Student: The target is a TusA family sulfurtransferase from Thermoproteota, with this sequence: MSSDRYSPKVKLDVRGYVCPYPVLMTIKALEGLKPGEVLEVIFDNPPTCENLPPAVKREGHEVISLEDIEPGVWKAMVRKRRL

The starting design is a 64-residue minibinder: MKKKHSSRDIRIMADIQDRFMKDPEKKKLFDEFAKKNGGSDIDEFIDKFWAEYPDEVEEVKKEF

How does it sit on the target?

Tutor: All structures and effects on binding here come from a model, and none has been tested by experiment. The binder's first helix lies across the target's L24 and I27, using I10, M13 and A14. Its Q17, M21, F30, D31 and F45 gather around the target's P20 and Y21. Three salt bridges border this greasy patch: binder R11 to target E59, D15 to K28, and D43 to R58.

Student: What does D41S, in a binder loop, do?

Tutor: It is predicted to be harmless, but no improvement. Aspartate and serine both only graze the target's N51, so the charge seems to matter little. The starting design stays.

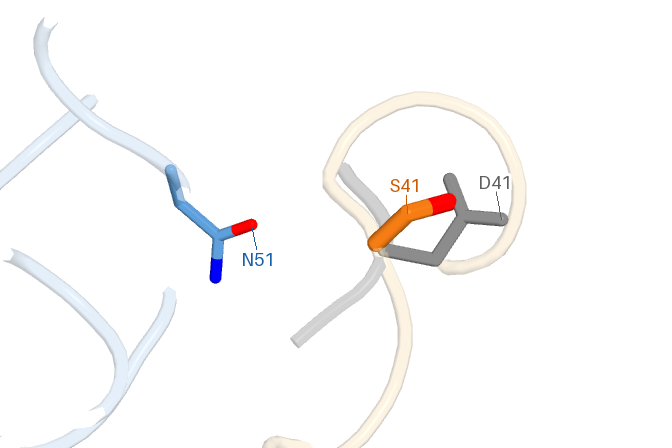
D41S near target N51, with the old side chain gray, the new one orange and target residues blue. Dashes in these pictures mark polar contacts in a single prediction; the text follows the consensus of the predictions, so the two can differ.

Student: And A14R, in the first helix?

Tutor: The modelled interaction gets weaker. Alanine rests on the target's L24 and I27. Arginine gives up both to lie against K28 and pair with E31, while the binder's D18 replaces D15 as K28's partner. A new salt bridge apparently cannot repay the loss of a snug nonpolar fit.

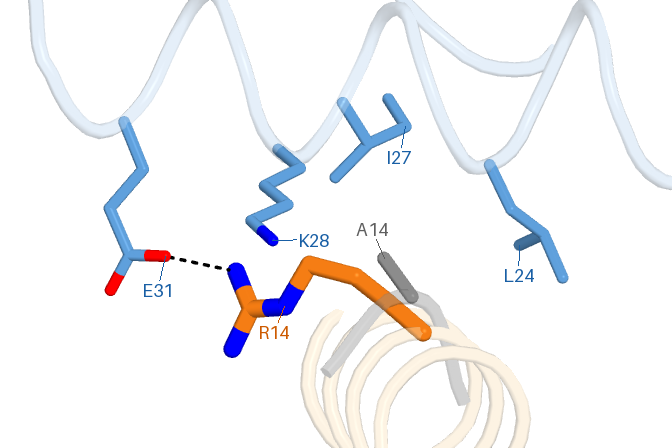
A14R with target L24, I27, K28 and E31.

Student: What about D43N, in the third helix?

Tutor: That ranks worse. Asparagine has nearly aspartate's shape but no charge, and the salt bridge to the target's R58 disappears. The binder's H5 and I10 lose hold of R58 too, suggesting that the bridge organizes its surroundings.

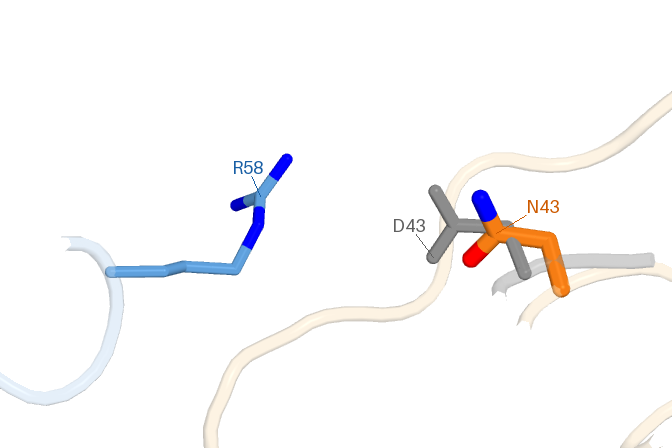
D43N with target R58.

Student: How does I10V, in the first helix, fare?

Tutor: Predicted affinity is about the same. Valine, one carbon shorter, keeps the target's I27 but no longer reaches R58. The binder's S7 also trades packing on E59 for a hydrogen bond. Valine is tolerated but not adopted.

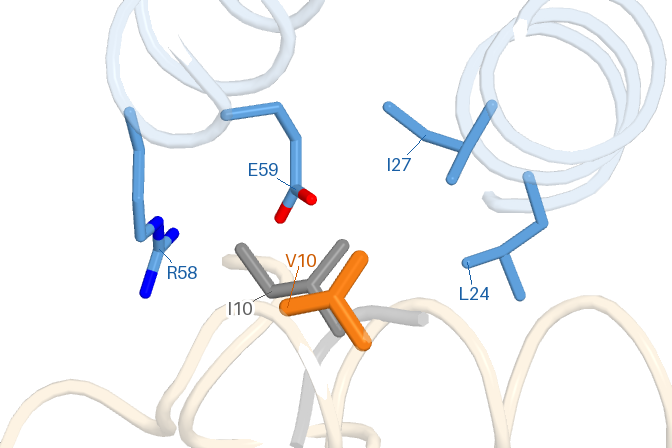
I10V with target L24, I27, R58 and E59.

Student: Suppose I10L and D18E come together, both in that helix?

Tutor: The pair is expected to make a stronger binder and becomes the best design so far. Leucine keeps the contact with the target's R58, though it drops I27. At position 18, aspartate hardly meets the target's K28, whereas the longer glutamate lies along it and forms a salt bridge. That extra reach is a plausible cause, but this step cannot divide the credit.

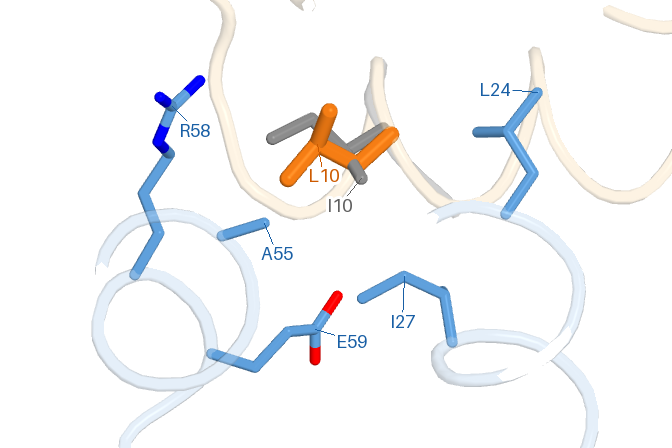
I10L with target L24, I27, A55, R58 and E59.

Student: With those carried forward, what does D43Q do?

Tutor: It is predicted to be harmful. Glutamine only brushes the target's R58, where aspartate makes a salt bridge, and the binder's L10 loses R58 as well. A longer neutral side chain seems no substitute for the charge.

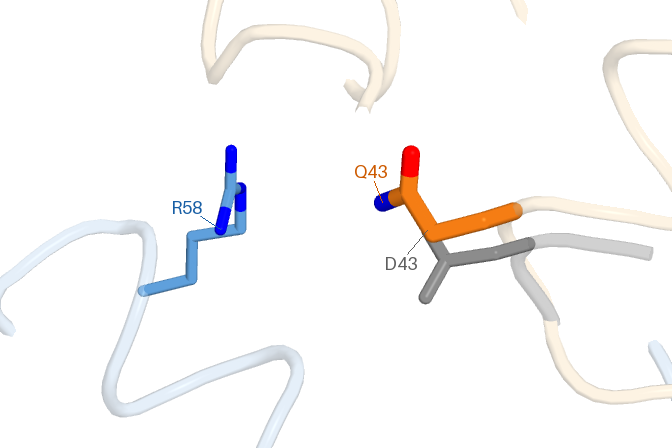
D43Q with target R58.

Student: What about H5F, in the opening loop, with D15T in the first helix?

Tutor: The ranking hardly moves, and neither is kept. Position 5 hydrogen-bonds to the target's R58 through the backbone, which phenylalanine preserves. Threonine turns the salt bridge with the target's K28 into a hydrogen bond, and the binder's A14 gains contact with K28. Perhaps E18 already supplies enough charge there.

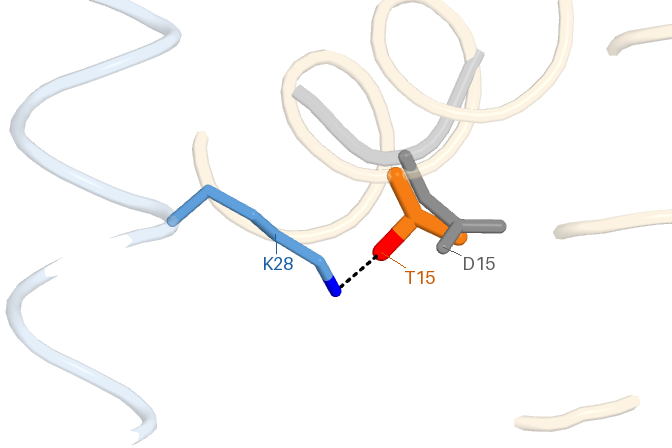
D15T with target K28.

Student: And F30D, in the second helix?

Tutor: Predicted affinity is much lower. Phenylalanine covers the target's P20 and Y21. Aspartate still touches Y21 and hydrogen-bonds to it, but leaves P20, and the binder's D31 loses its own bond to Y21. Putting a charge against these two rings probably costs shed water as well as lost packing.

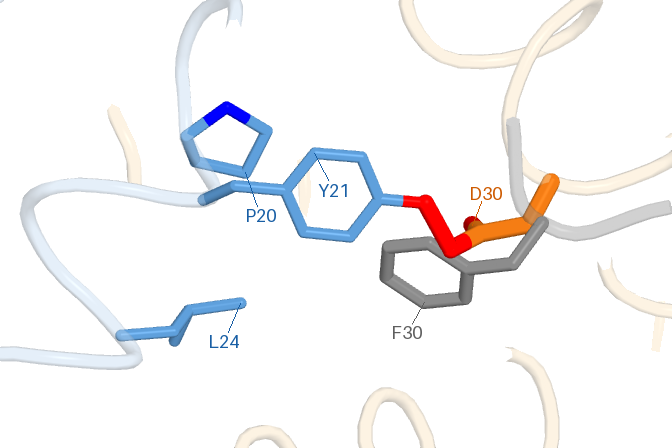
F30D with target P20, Y21 and L24.

Student: What happens with G38F, in a loop, plus F45V in the third helix?

Tutor: The design ranks far worse. Originally G38 just skims the target's C19, and F45 rests on P20. The variant has no reliable placement on the target, so its contacts cannot be read. Crowding at 38, lost packing at 45, or both could be responsible.

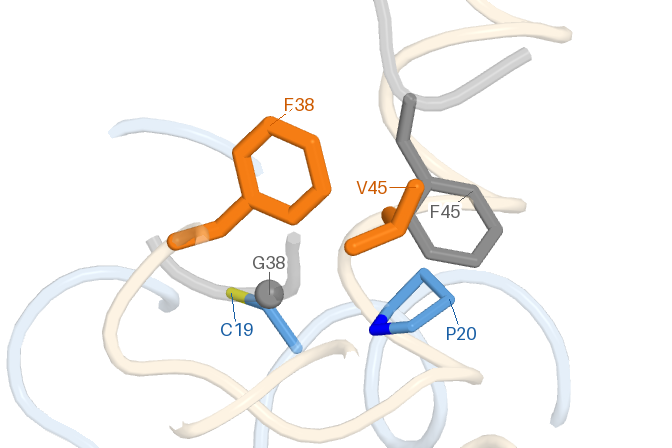
G38F and F45V with target C19 and P20, the variant laid onto the earlier design's pose.

Student: What does D43N do now that the binder has L10 and E18?

Tutor: The modelled interaction gets much weaker. The salt bridge to the target's R58 gives way to a glancing touch, and the binder's L10 loses R58 too. Both amides fall short here, which points to the negative charge. The contacts don't explain why the penalty is larger this time.

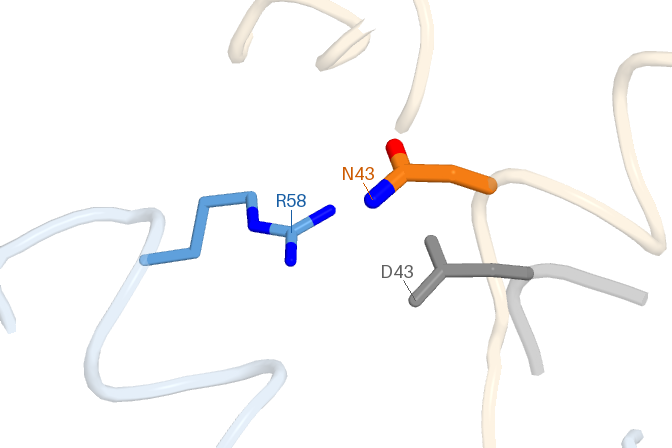
D43N with target R58.

Student: How about L10F with E18D?

Tutor: This is expected to be a weaker binder. Phenylalanine adds the target's I27 and A55 to leucine's contact with R58, while the shorter aspartate still touches K28 but loses the salt bridge. That fits the idea that reach matters at 18, although the ring could also be too bulky. Touching more residues does not guarantee a better design.

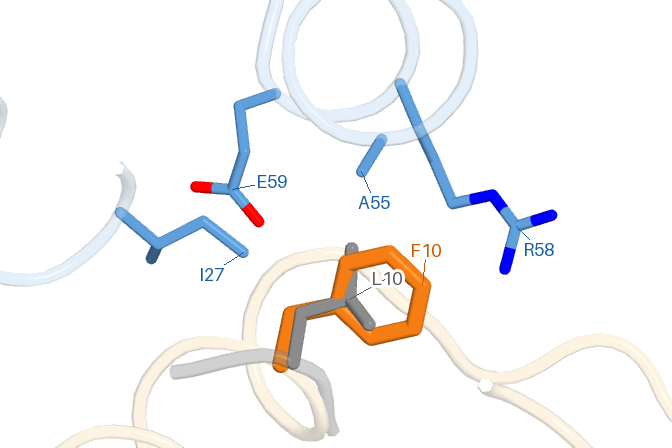
L10F with target I27, A55, R58 and E59.

Student: And A34G, in the second helix?

Tutor: Predicted affinity is lower. Alanine's methyl group lightly touches the target's V18, C19, P20 and Y21. Glycine makes no lasting contact, and the binder's F30 slips off P20. The methyl may fill a small gap, and glycine also tends to loosen a helix.

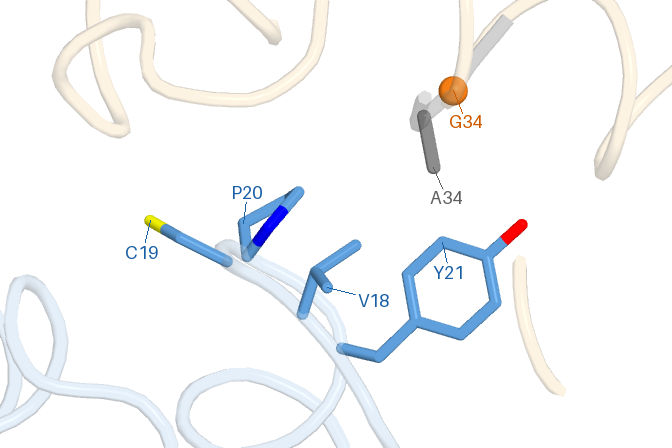
A34G with target V18, C19, P20 and Y21.

Student: What does K27H do, in the same helix?

Tutor: It is predicted to be helpful, and it joins the best design so far. Lysine and histidine both sit at the fringe of the target's Y21, while the binder's M21 gains packing on the target's M25. The effect may be indirect, as the contacts at 27 don't explain it.

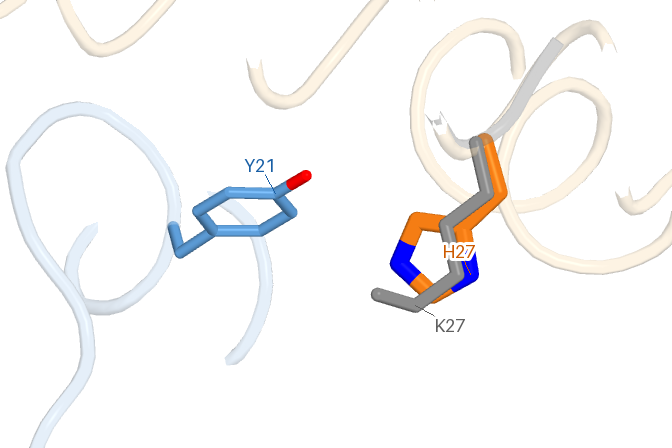
K27H with target Y21.

Student: What about Q17M, in the first helix?

Tutor: The modelled interaction gets stronger, so this is carried forward too. Glutamine lies against the target's Y21 and L24; methionine keeps both and adds M25. A flexible nonpolar chain probably suits that greasy surface better than an amide does.

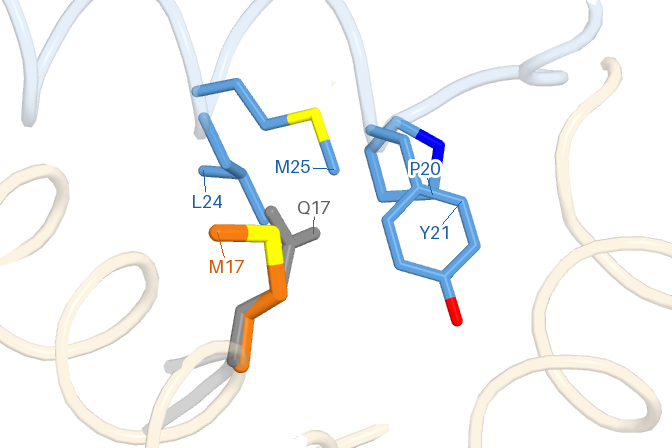
Q17M with target P20, Y21, L24 and M25.

Student: And M13L in the first helix, combined with F30M?

Tutor: Together they rank worse. Leucine keeps methionine's contact with the target's L24, but M30 holds only Y21 and lets go of P20. New contacts from the binder's G39 and S40 to the target's N51 and E50 evidently don't compensate. Losing P20 echoes F30D, though M13L may share the blame.

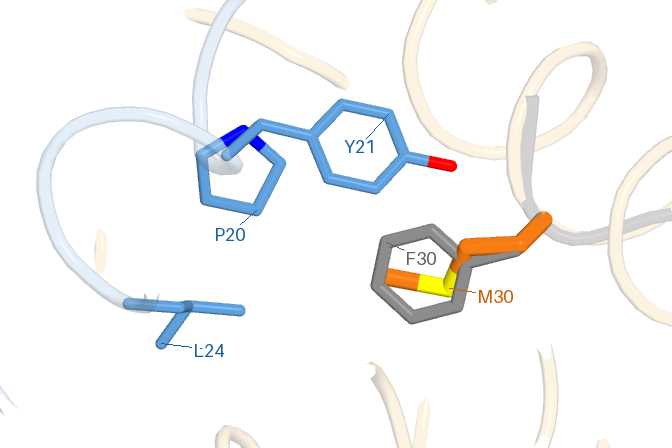
F30M with target P20, Y21 and L24.

Student: How does G38Y fare?

Tutor: It is expected to be a far weaker binder. Glycine lies just against the target's C19, and with tyrosine there is no trustworthy pose. This time the change at 38 is enough by itself. A ring may not fit, or the loop may need a backbone shape that glycine allows.

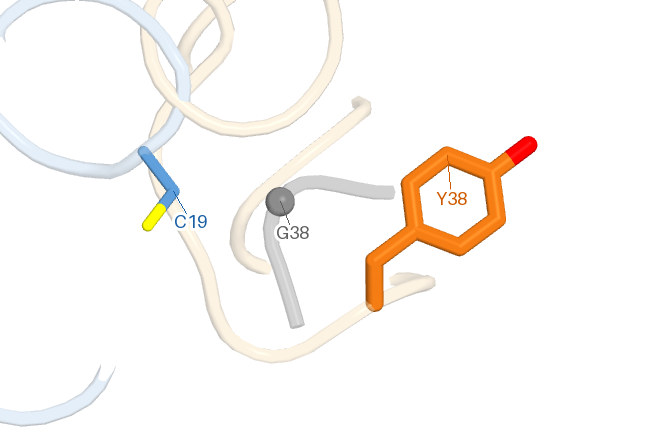
G38Y with target C19, the variant laid onto the earlier design's pose.

Student: What about A51K, in the third helix?

Tutor: Predicted affinity is essentially unchanged. Neither side chain makes lasting contact with the target, which probably explains it. Alanine stays.

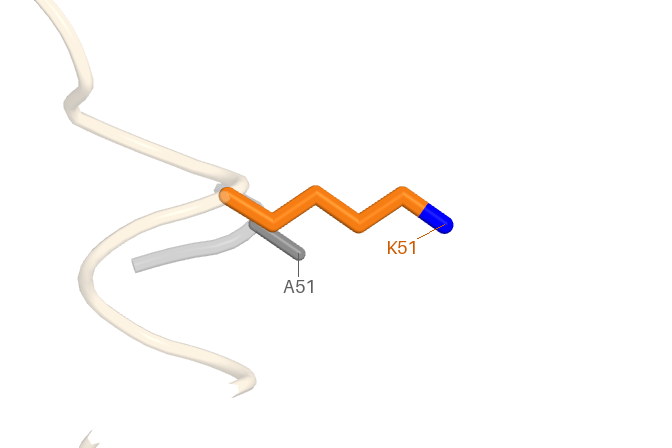
A51K, with no target residue close enough to be drawn.

Student: And S7A, in the first helix?

Tutor: It is predicted to be harmless, without being adopted. Serine touches and hydrogen-bonds to the target's E59. Alanine loses the bond but packs against both E59 and R58, so the hydroxyl appears dispensable.

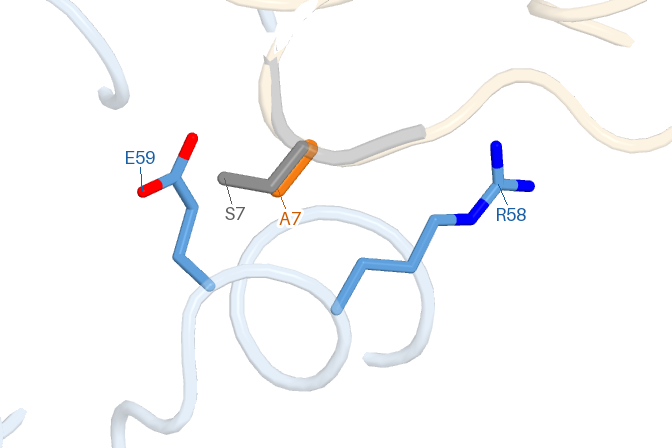
S7A with target R58 and E59.

Student: Which design comes out best overall?

Tutor: The one carrying I10L, D18E, K27H and Q17M. It ranks far better than the start, and its interface is predicted with confidence: MKKKHSSRDLRIMADIMERFMKDPEKHKLFDEFAKKNGGSDIDEFIDKFWAEYPDEVEEVKKEF

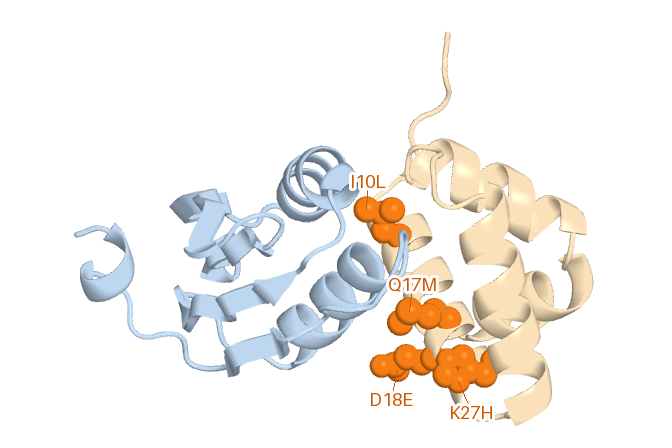
The final complex, with the target pale blue, the binder pale orange and the side chains that differ from the start as orange spheres.

Student: So what does this target want from a binder?

Tutor: The predictions favor nonpolar cover for the target's P20, Y21, L24, M25 and I27. On the binder, that means phenylalanine at 30, methionine at 17 and small alanines at 14 and 34. M13, M21 and F45 also pack there, though none is replaced alone. Position 10 accepts a medium aliphatic side chain, and histidine is favored over lysine at 27 for unclear reasons.

At the edges, they favor aspartate at 43 for the target's R58 and, less certainly, glutamate at 18 to reach K28. The binder's 7, 41 and 51 tolerate the replacements tried, as do 5 and 15 together. The changes to avoid are neutralizing D43, putting a ring in place of G38, trimming A34 to glycine, and exchanging the nonpolar packing at 14 or 30 for a charge, even one that finds a partner.